# Changes to a minibinder against a peptidyl-prolyl cis-trans isomerase

The target was a peptidyl-prolyl cis-trans isomerase from a bilaterian animal, a type of enzyme that speeds rotation about the peptide bond preceding proline.

Target sequence: MSDEPIKKRQKNNEGAAVSPLPKGWEKRISASRGREYYINRNTGQSQWERPTAESAGTSSSSDPISVHCYHLLVKHKDSRRPSSWRTEKITRTKDEATEILKKYREEIEESSKKFETFMKLAEEFSDCSSAKRKGDLGFFKRNQMEKPFENASYALKIGELSDIVETDSGVHIIYRVA

Starting sequence of the 76-residue minibinder: QPLTEEEIERYYREYGGDDPAEFQRLLASYLGEENEDLYYEFRIDFNPEGSDEEYIELFREYQEVYERLRRERERQ

The two are predicted to dock like this:
């Protein structure tokens, strides 16, 4: 005998711990641990915890699967690793790093060849090892970068330069190419 | 083929110290060539604010799974 009438819930209903997964999410079995985990192929998110309808609603946006960005990083004394290929010990303050990056951003914005100017400045001045690739980070998905960096990158249109973005690594500007 | 310790250290010097997220992306992509779930799982476990030792140990744990799965596939 059936305990419940066949009044089907809509597929988009919000979930509690035992409810269907939010739209876009799928459950998988971990290859490393054999336990459940969850992915959203549309957003690129993955997590061990079962997603909730509230968090999944944001994750089900029409984000691209991945973005291709360049960045220029200026570190400061409070960066997670205050050293770089340019400088063994970085002693500038965060405010000083921000002012340096503002000048680079202004130079890029005033250029008739913004991307070329970005690449030149990144190659010469970025505190990230990607400077050897002119700031190229390649393609990345959600849940791969620190959240402020990820959010700024995904908010850019192709060909757009970000405002200054702060992460534990330092301060960045980001240029999206795909 | 598994990354040697020398290769891991080289990648870490190039990417992980200054840009742990790019390092994580490269390692995750490598793992994913054998099994898609390893790609996602490594990305979940990776902490860009973690210590150098944590990065290497995490990758070695996933390398062991990668190697086991590769050997199982080759026997089929």
């Amino acid at each position: 005998m059936s305990d419940e009438p066949i009044k089907k819930r809509q597929k988009n209903n919000e979930g509690a711990a035992v409810s269907p997964l939010p739209k876009g999410w799928e459950k998988r079995i971990s290859a490393s641990r054999g336990r459940e985990y969850y992915i959203n192929r549309n957003t690129g998110q993955s997590q061990w915890e079962r997603p909730t309808a509230e968090s999944a609603g944001t994750s089900s946006s029409s984000d691209p699967i991945s973005v291709h960005c360049y960045h220029l990083l200026v570190k400061h004394k409070d960066s997670r690793r205050p050293s770089s290929w340019r400088t063994e010990k970085i002693t500038r303050t965060k405010d000083e790093a921000t002012e340096i990056l503002k000048k680079y951003r202004e130079e890029i914005e005033e250029s008739s060849k913004k991307f070329e100017t970005f690449m030149k400045l990144a190659e010469e001045f970025s505190d990230c090892s990607s400077a050897k690739r002119k700031g190229d980070l390649g393609f990345f998905k959600r849940n791969q970068m620190e959240k402020p960096f990820e959010n700024a990158s995904y908010a850019l249109k192709i060909g757009e330069l970000s405002d200054i973005v702060e992460t534990d690594s330092g301060v960045h500007i980001i240029y999206r190419v795909a | 083929q598994p990354l040697t310790e020398e290769e891991i250290e080289r990648y870490y010097r190039e990417y992980g110290g200054d840009d742990p997220a790019e390092f994580q992306r490269l390692l995750a992509s490598y793992l994913g060539e054998e099994n898609e779930d390893l790609y996602y799982e490594f990305r979940i476990d990776f902490n860009p604010e973690g210590s150098d030792e944590e990065y290497i140990e995490l990758f070695r744990e996933y390398q062991e799974v990668y190697e086991r799965l590769r050997r199982e596939r080759e026997r089929q």

The site spanned two parts of the target. Strands and loops near the N-terminus presented the aromatic Y37 and W48 among serines and arginines. Later helices and loops contributed the hydrophobic L73, L137 and M145, along with basic residues such as K75, R80, R81 and K132.

All structures and all effects of sequence changes were inferred from computational predictions, and none was measured. Each trial changed the parent sequence, meaning the best design up to that point. The first parent, the starting design, could not be placed reliably on the target.

## Trial 1: G50Y

Binder G50 lay in a loop, with no contacts that could be assigned. Predicted binding to the target after G50Y was reduced. The variant had no reliable placement either, and it was dropped. Glycine allows backbone angles that tyrosine disfavors, so the loop may have been strained.

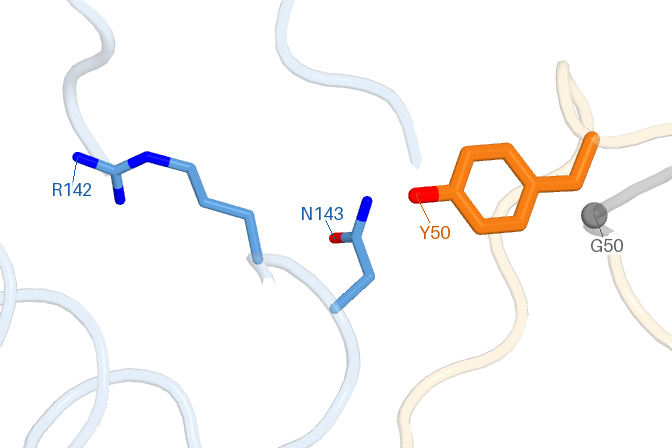
G50Y near target R142 and N143, with the parent overlaid on the variant's pose, the old residue in gray, the new in orange and the target's residues in blue. Here and below, any dashes link polar atoms that lie close in one sampled model; only those that persist from model to model count as bonds in the text.

## Trial 2: L38M

Binder L38 sat in helix 3, its partners on the target unknown. L38M was predicted to be affinity-reducing, so leucine stayed. The binder's position remained uncertain, and no contact explained why one hydrophobic side chain did worse than another.

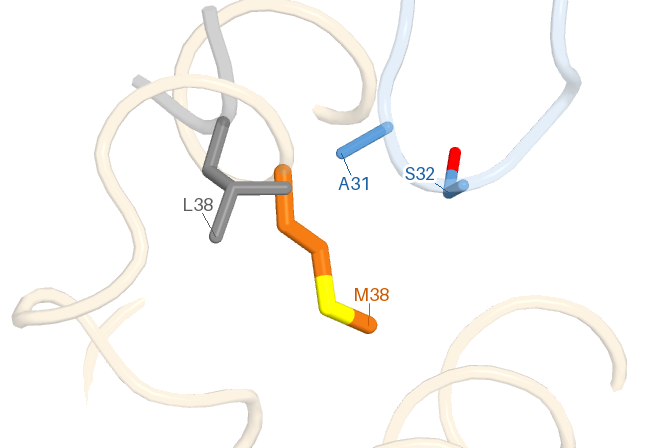
L38M beside target A31 and S32.

## Trial 3: D37E

D37E lengthened an acidic side chain of binder helix 3 that had no established contacts. Modelled binding under D37E was impaired, and the change was discarded. No dependable pose emerged. Since the charge was the same, the extra reach or flexibility may have mattered.

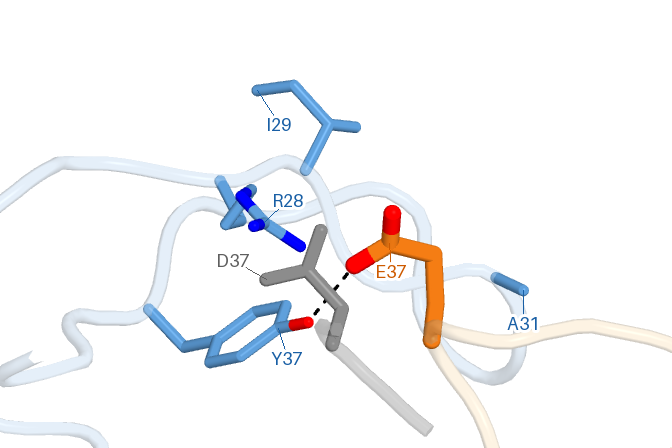
D37E with target R28, I29, A31 and Y37.

## Trial 4: I44F

I44F put an aromatic ring in place of a branched side chain in binder helix 3, whose contacts were undetermined. Expected binding after the change was reduced, and isoleucine was retained. The ring may have been too bulky, although the complex was too uncertain to show this.

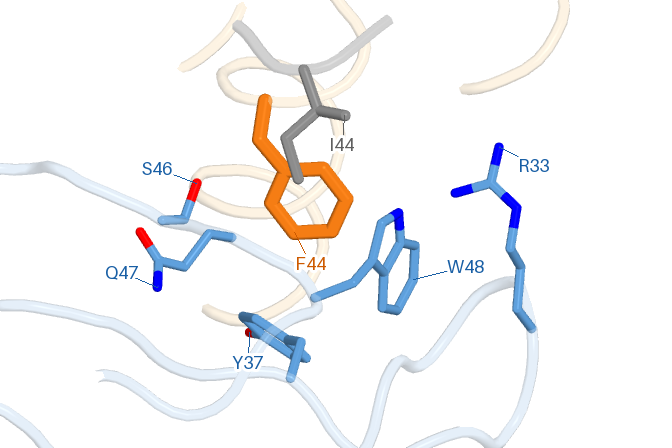
I44F among target R33, Y37, S46, Q47 and W48.

## Trial 5: L38S

Binder L38, still without known partners, became a small, polar serine. The prediction marked L38S as affinity-reducing, and it was set aside. The variant found no convincing position. With methionine also worse, leucine's particular shape may have mattered beyond its hydrophobicity.

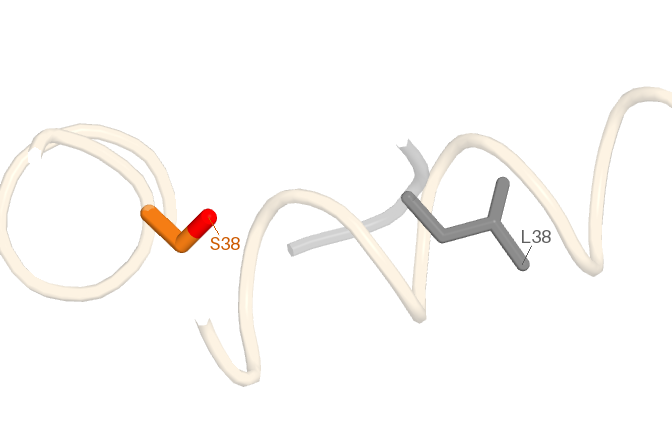
L38S, with the parent overlaid on the variant's pose and no target residue near enough to draw.

## Trial 6: Y55N

Binder Y55, in helix 4, had no identifiable target contacts. Computed binding under Y55N was impaired, so tyrosine remained. The placement was again unresolved. Exchanging a large ring for a small amide that forms helices poorly could have loosened the binder's fold.

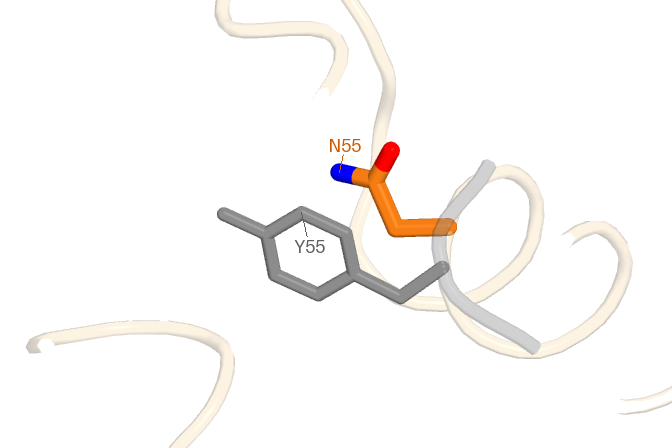
Y55N, with the parent superposed on the variant's pose and no target residue in drawing range.

## Trial 7: D52Y

D52Y replaced an acid in binder helix 4 whose partners were undefined. Predicted binding after the change fell, and the parent sequence stood. The tyrosine had no trustworthy contacts to interpret, but losing a negative charge may have been unhelpful against a site rich in arginine and lysine.

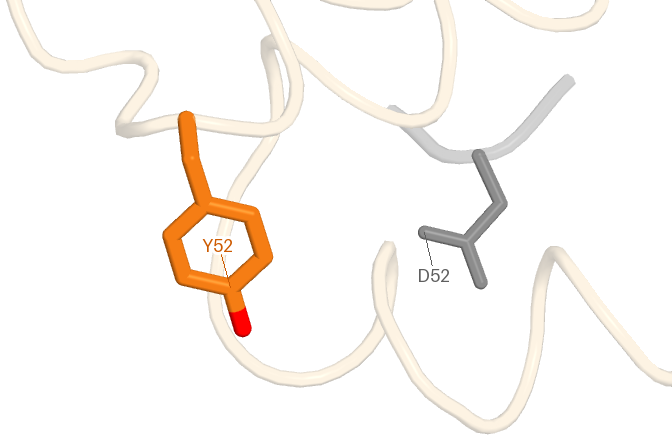
D52Y, with the parent laid over the variant's pose and no target residue close enough to show.

## Trial 8: E41Y

Binder E41 was an acid in helix 3, with no contacts yet assignable. E41Y was modelled as affinity-reducing and was not kept. The variant lacked a credible pose, so the cost of losing the carboxylate could not be separated from that of adding a ring.

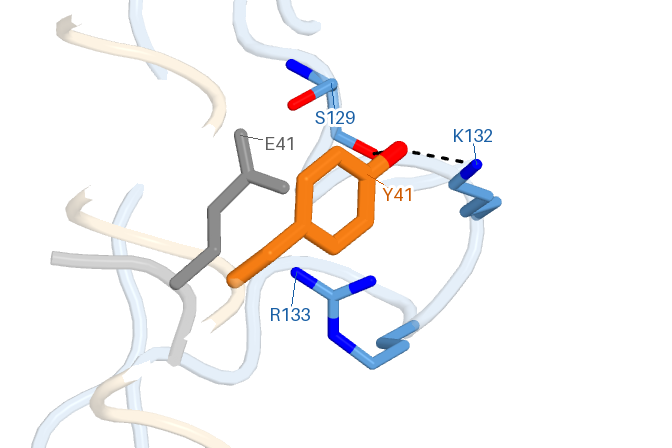
E41Y near target S129, K132 and R133, with the parent overlaid on the variant's pose.

## Trial 9: Y40Q

Y40Q exchanged a ring in binder helix 3, also without defined partners, for a flexible amide. Binding was predicted to be impaired, and tyrosine stayed. Loss of aromatic packing surface was a possible cause, but the binder's location remained unclear.

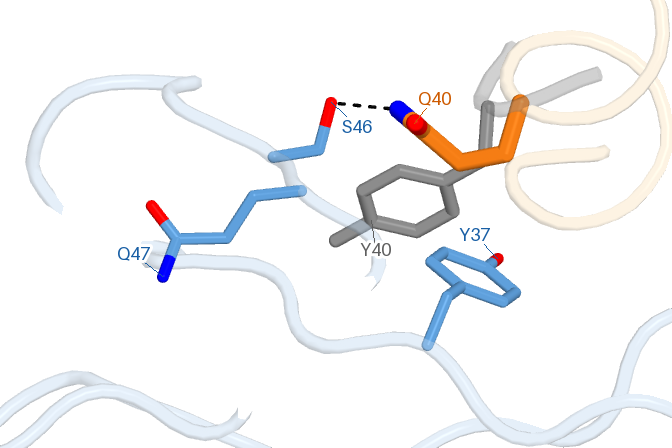
Y40Q near target Y37, S46 and Q47, with the parent superposed on the variant's pose.

## Trial 10: Y12L

Binder Y12 lay in helix 1, and its target contacts were unknown. Predicted binding after Y12L was improved, and the variant became the parent sequence. The binder could now be placed, yet L12 made no consistent contact with the target. The benefit was probably indirect, perhaps through leucine's preference for helices or better packing within the binder.

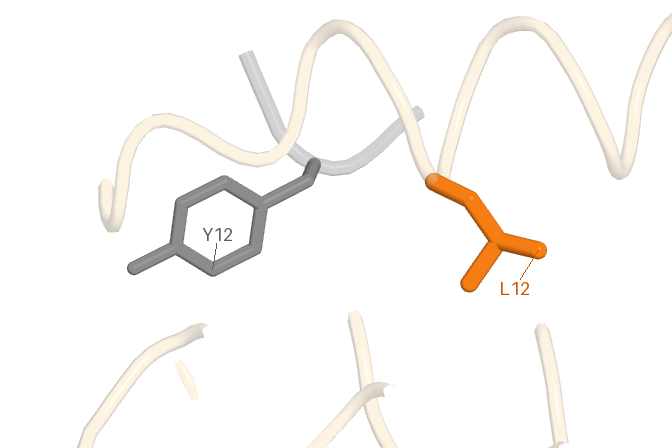
Y12L, with the parent overlaid on the variant's pose and no target residue near enough to draw.

## Trial 11: G17Y

Binder G17 occupied a loop and had no persistent contact with the target. G17Y was predicted to be strongly affinity-reducing and was dropped. The binder no longer had a reliable position. As at position 50, the loop may have needed glycine's flexibility or small size.

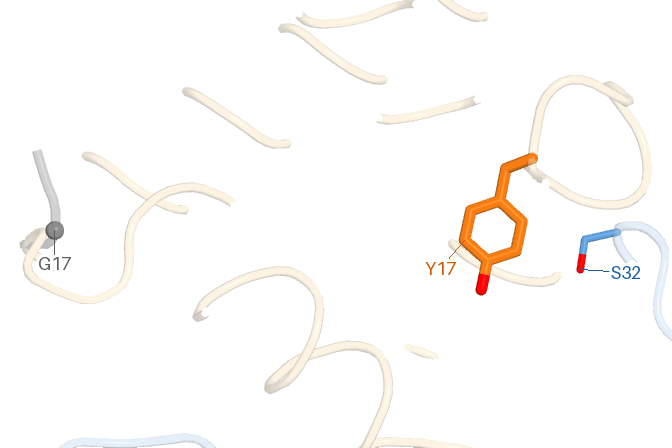
G17Y near target S32, with the variant overlaid on the parent's pose.

## Trial 12: D19N

Binder D19, in the same loop, only grazed target L137. Modelled binding under D19N was greatly improved, and the change joined Y12L in the parent sequence.

The binder shifted on the target, and N19 rested against target L137. Hydrogen bonds also appeared from the binder's backbone at L12, E14 and G17 to target R81, S129 and S169, respectively. A neutral amide costs less to bury beside a hydrophobic residue than a carboxylate does, which may have let the loop and helix 1 settle onto the target.

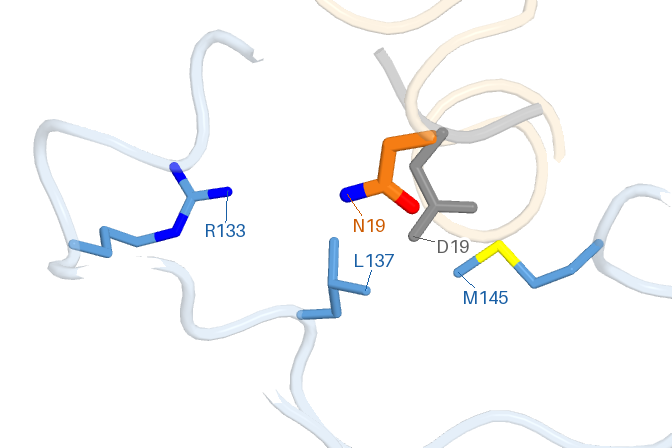
D19N with target R133, L137 and M145, the parent being overlaid on the variant's pose.

## Trial 13: A28L

Binder A28, in helix 2, did not consistently touch the target. Expected binding after A28L was sharply reduced, so alanine was kept. The pose became uncertain. No lost contact of A28 explained this, though leucine might have crowded the binder's own helices.

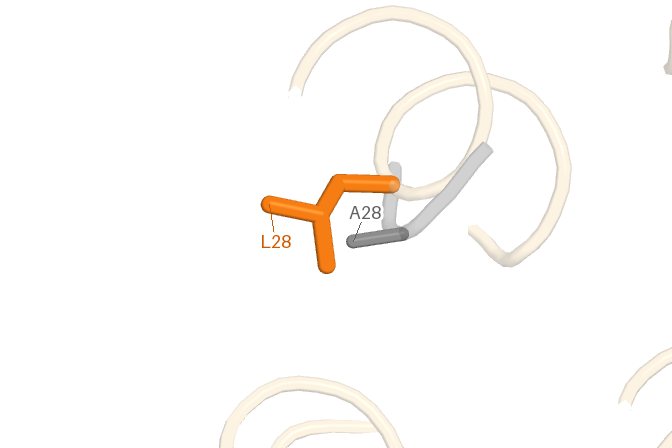
A28L, with the variant laid over the parent's pose and no target residue in drawing range.

## Trial 14: E49D

Binder loop residue E49 lay against target E146, hydrogen-bonded to the backbone of target K147 and sat near the like charge of target D168. E49D was predicted to be affinity-enhancing and was carried forward.

D49 kept the packing and the hydrogen bond, but its charge now lay near target E146 instead of D168. Elsewhere, binder E9 gained a salt bridge to target R81, while backbone hydrogen bonds from binder L12 to target R81 and from binder Y40 to target S46 were lost. The shorter side chain may have seated the loop better, though these mixed effects pointed to no single cause.

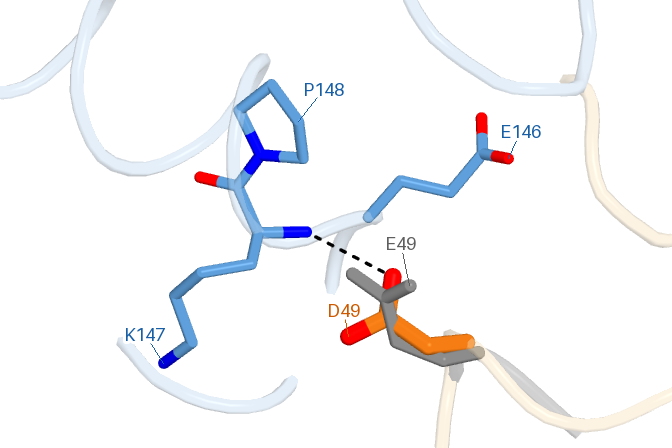
E49D beside target E146, K147 and P148.

## Trial 15: E41R

In this parent sequence, binder E41 hydrogen-bonded to target S30 and S32 and to the backbone of target A31 and S32. It also nestled against target S30, Y37 and W48. Computed binding under E41R was severely impaired, and glutamate stayed.

The variant could not be placed with confidence. A carboxylate accepts hydrogen bonds from hydroxyls and backbone amides, whereas arginine is a longer, positively charged donor. Tyrosine had also done worse here, suggesting that this target loop favored a compact acceptor.

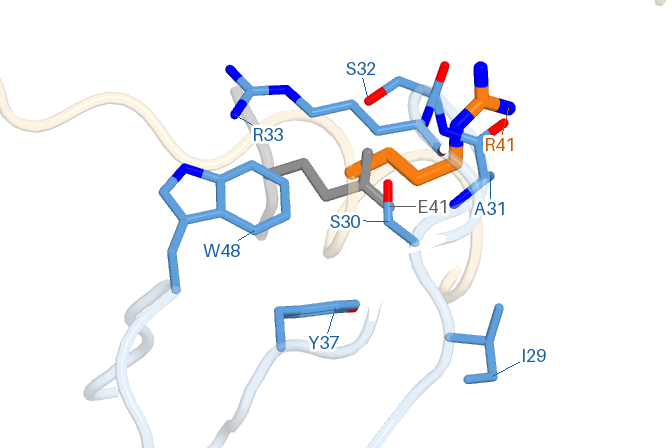
E41R with target I29, S30, A31, S32, R33, Y37 and W48, the variant being overlaid on the parent's pose.

## Trial 16: Y55F

Binder Y55 made only glancing contact with target R80, and Y55F removed just its hydroxyl. Predicted binding after the change was greatly reduced, and it was discarded. The pose was no longer dependable, which so light a contact did not explain. Given that asparagine also did worse, the ring and hydroxyl together may have supported the binder's shape.

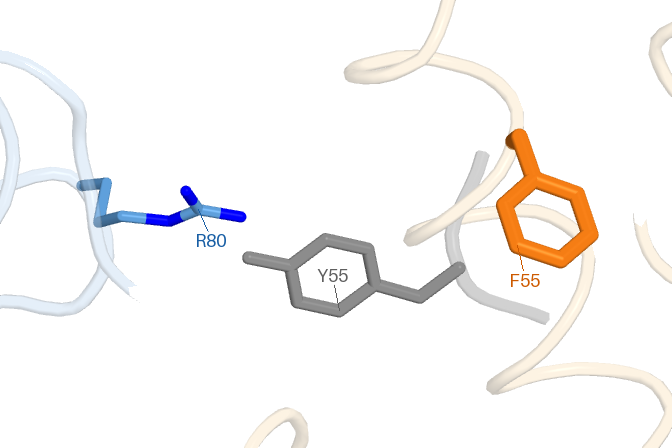
Y55F near target R80, with the variant superposed on the parent's pose.

## Y12L, D19N and E49D together

The best design carried Y12L, D19N and E49D. It was predicted to bind far better than the start, and its interface was modelled with confidence.

Final sequence: QPLTEEEIERYLREYGGDNPAEFQRLLASYLGEENEDLYYEFRIDFNPDGSDEEYIELFREYQEVYERLRRERERQ

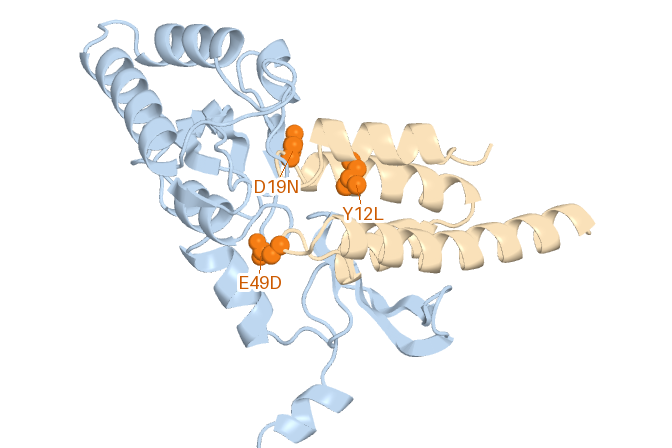
The whole final complex, with the target pale blue, the binder pale orange and the side chains from Y12L, D19N and E49D as orange spheres.

## What the predictions favored

Binder helix 3 covered the target's N-terminal patch. The predictions favored glutamate at binder position 41 to hydrogen-bond with the target's S30 to S32 segment. Around it, binder L38 met target A31, binder Y40 lay on target Y37, I39 and S46, and binder I44 reached target Y37 and S46 to W48. Branched aliphatic side chains were preferred at 38 and 44 and an aromatic one at 40, although alternatives were tried only before a reliable pose existed.

Binder acids matched the target's bases. Naming the binder first, salt bridges joined E9 to R81, E14 to K132, D18 to K75, E36 to R28 and R41, D37 to R28, D45 to R33, and D52 to R80 and R81. Of these acids, only D37 and D52 were varied. Beside target L137 and M145, the favored design presented the uncharged N19, P20 and A21, and beside target E146, aspartate at binder position 49 did better than glutamate.

The predictions argued against aspartate at binder position 19, arginine or tyrosine at 41, glutamate at 37 and tyrosine at 52. They also favored leaving binder G17, A28 and G50 small, with leucine at 12 and tyrosine at 55, even though those positions offered the target little or no side-chain contact.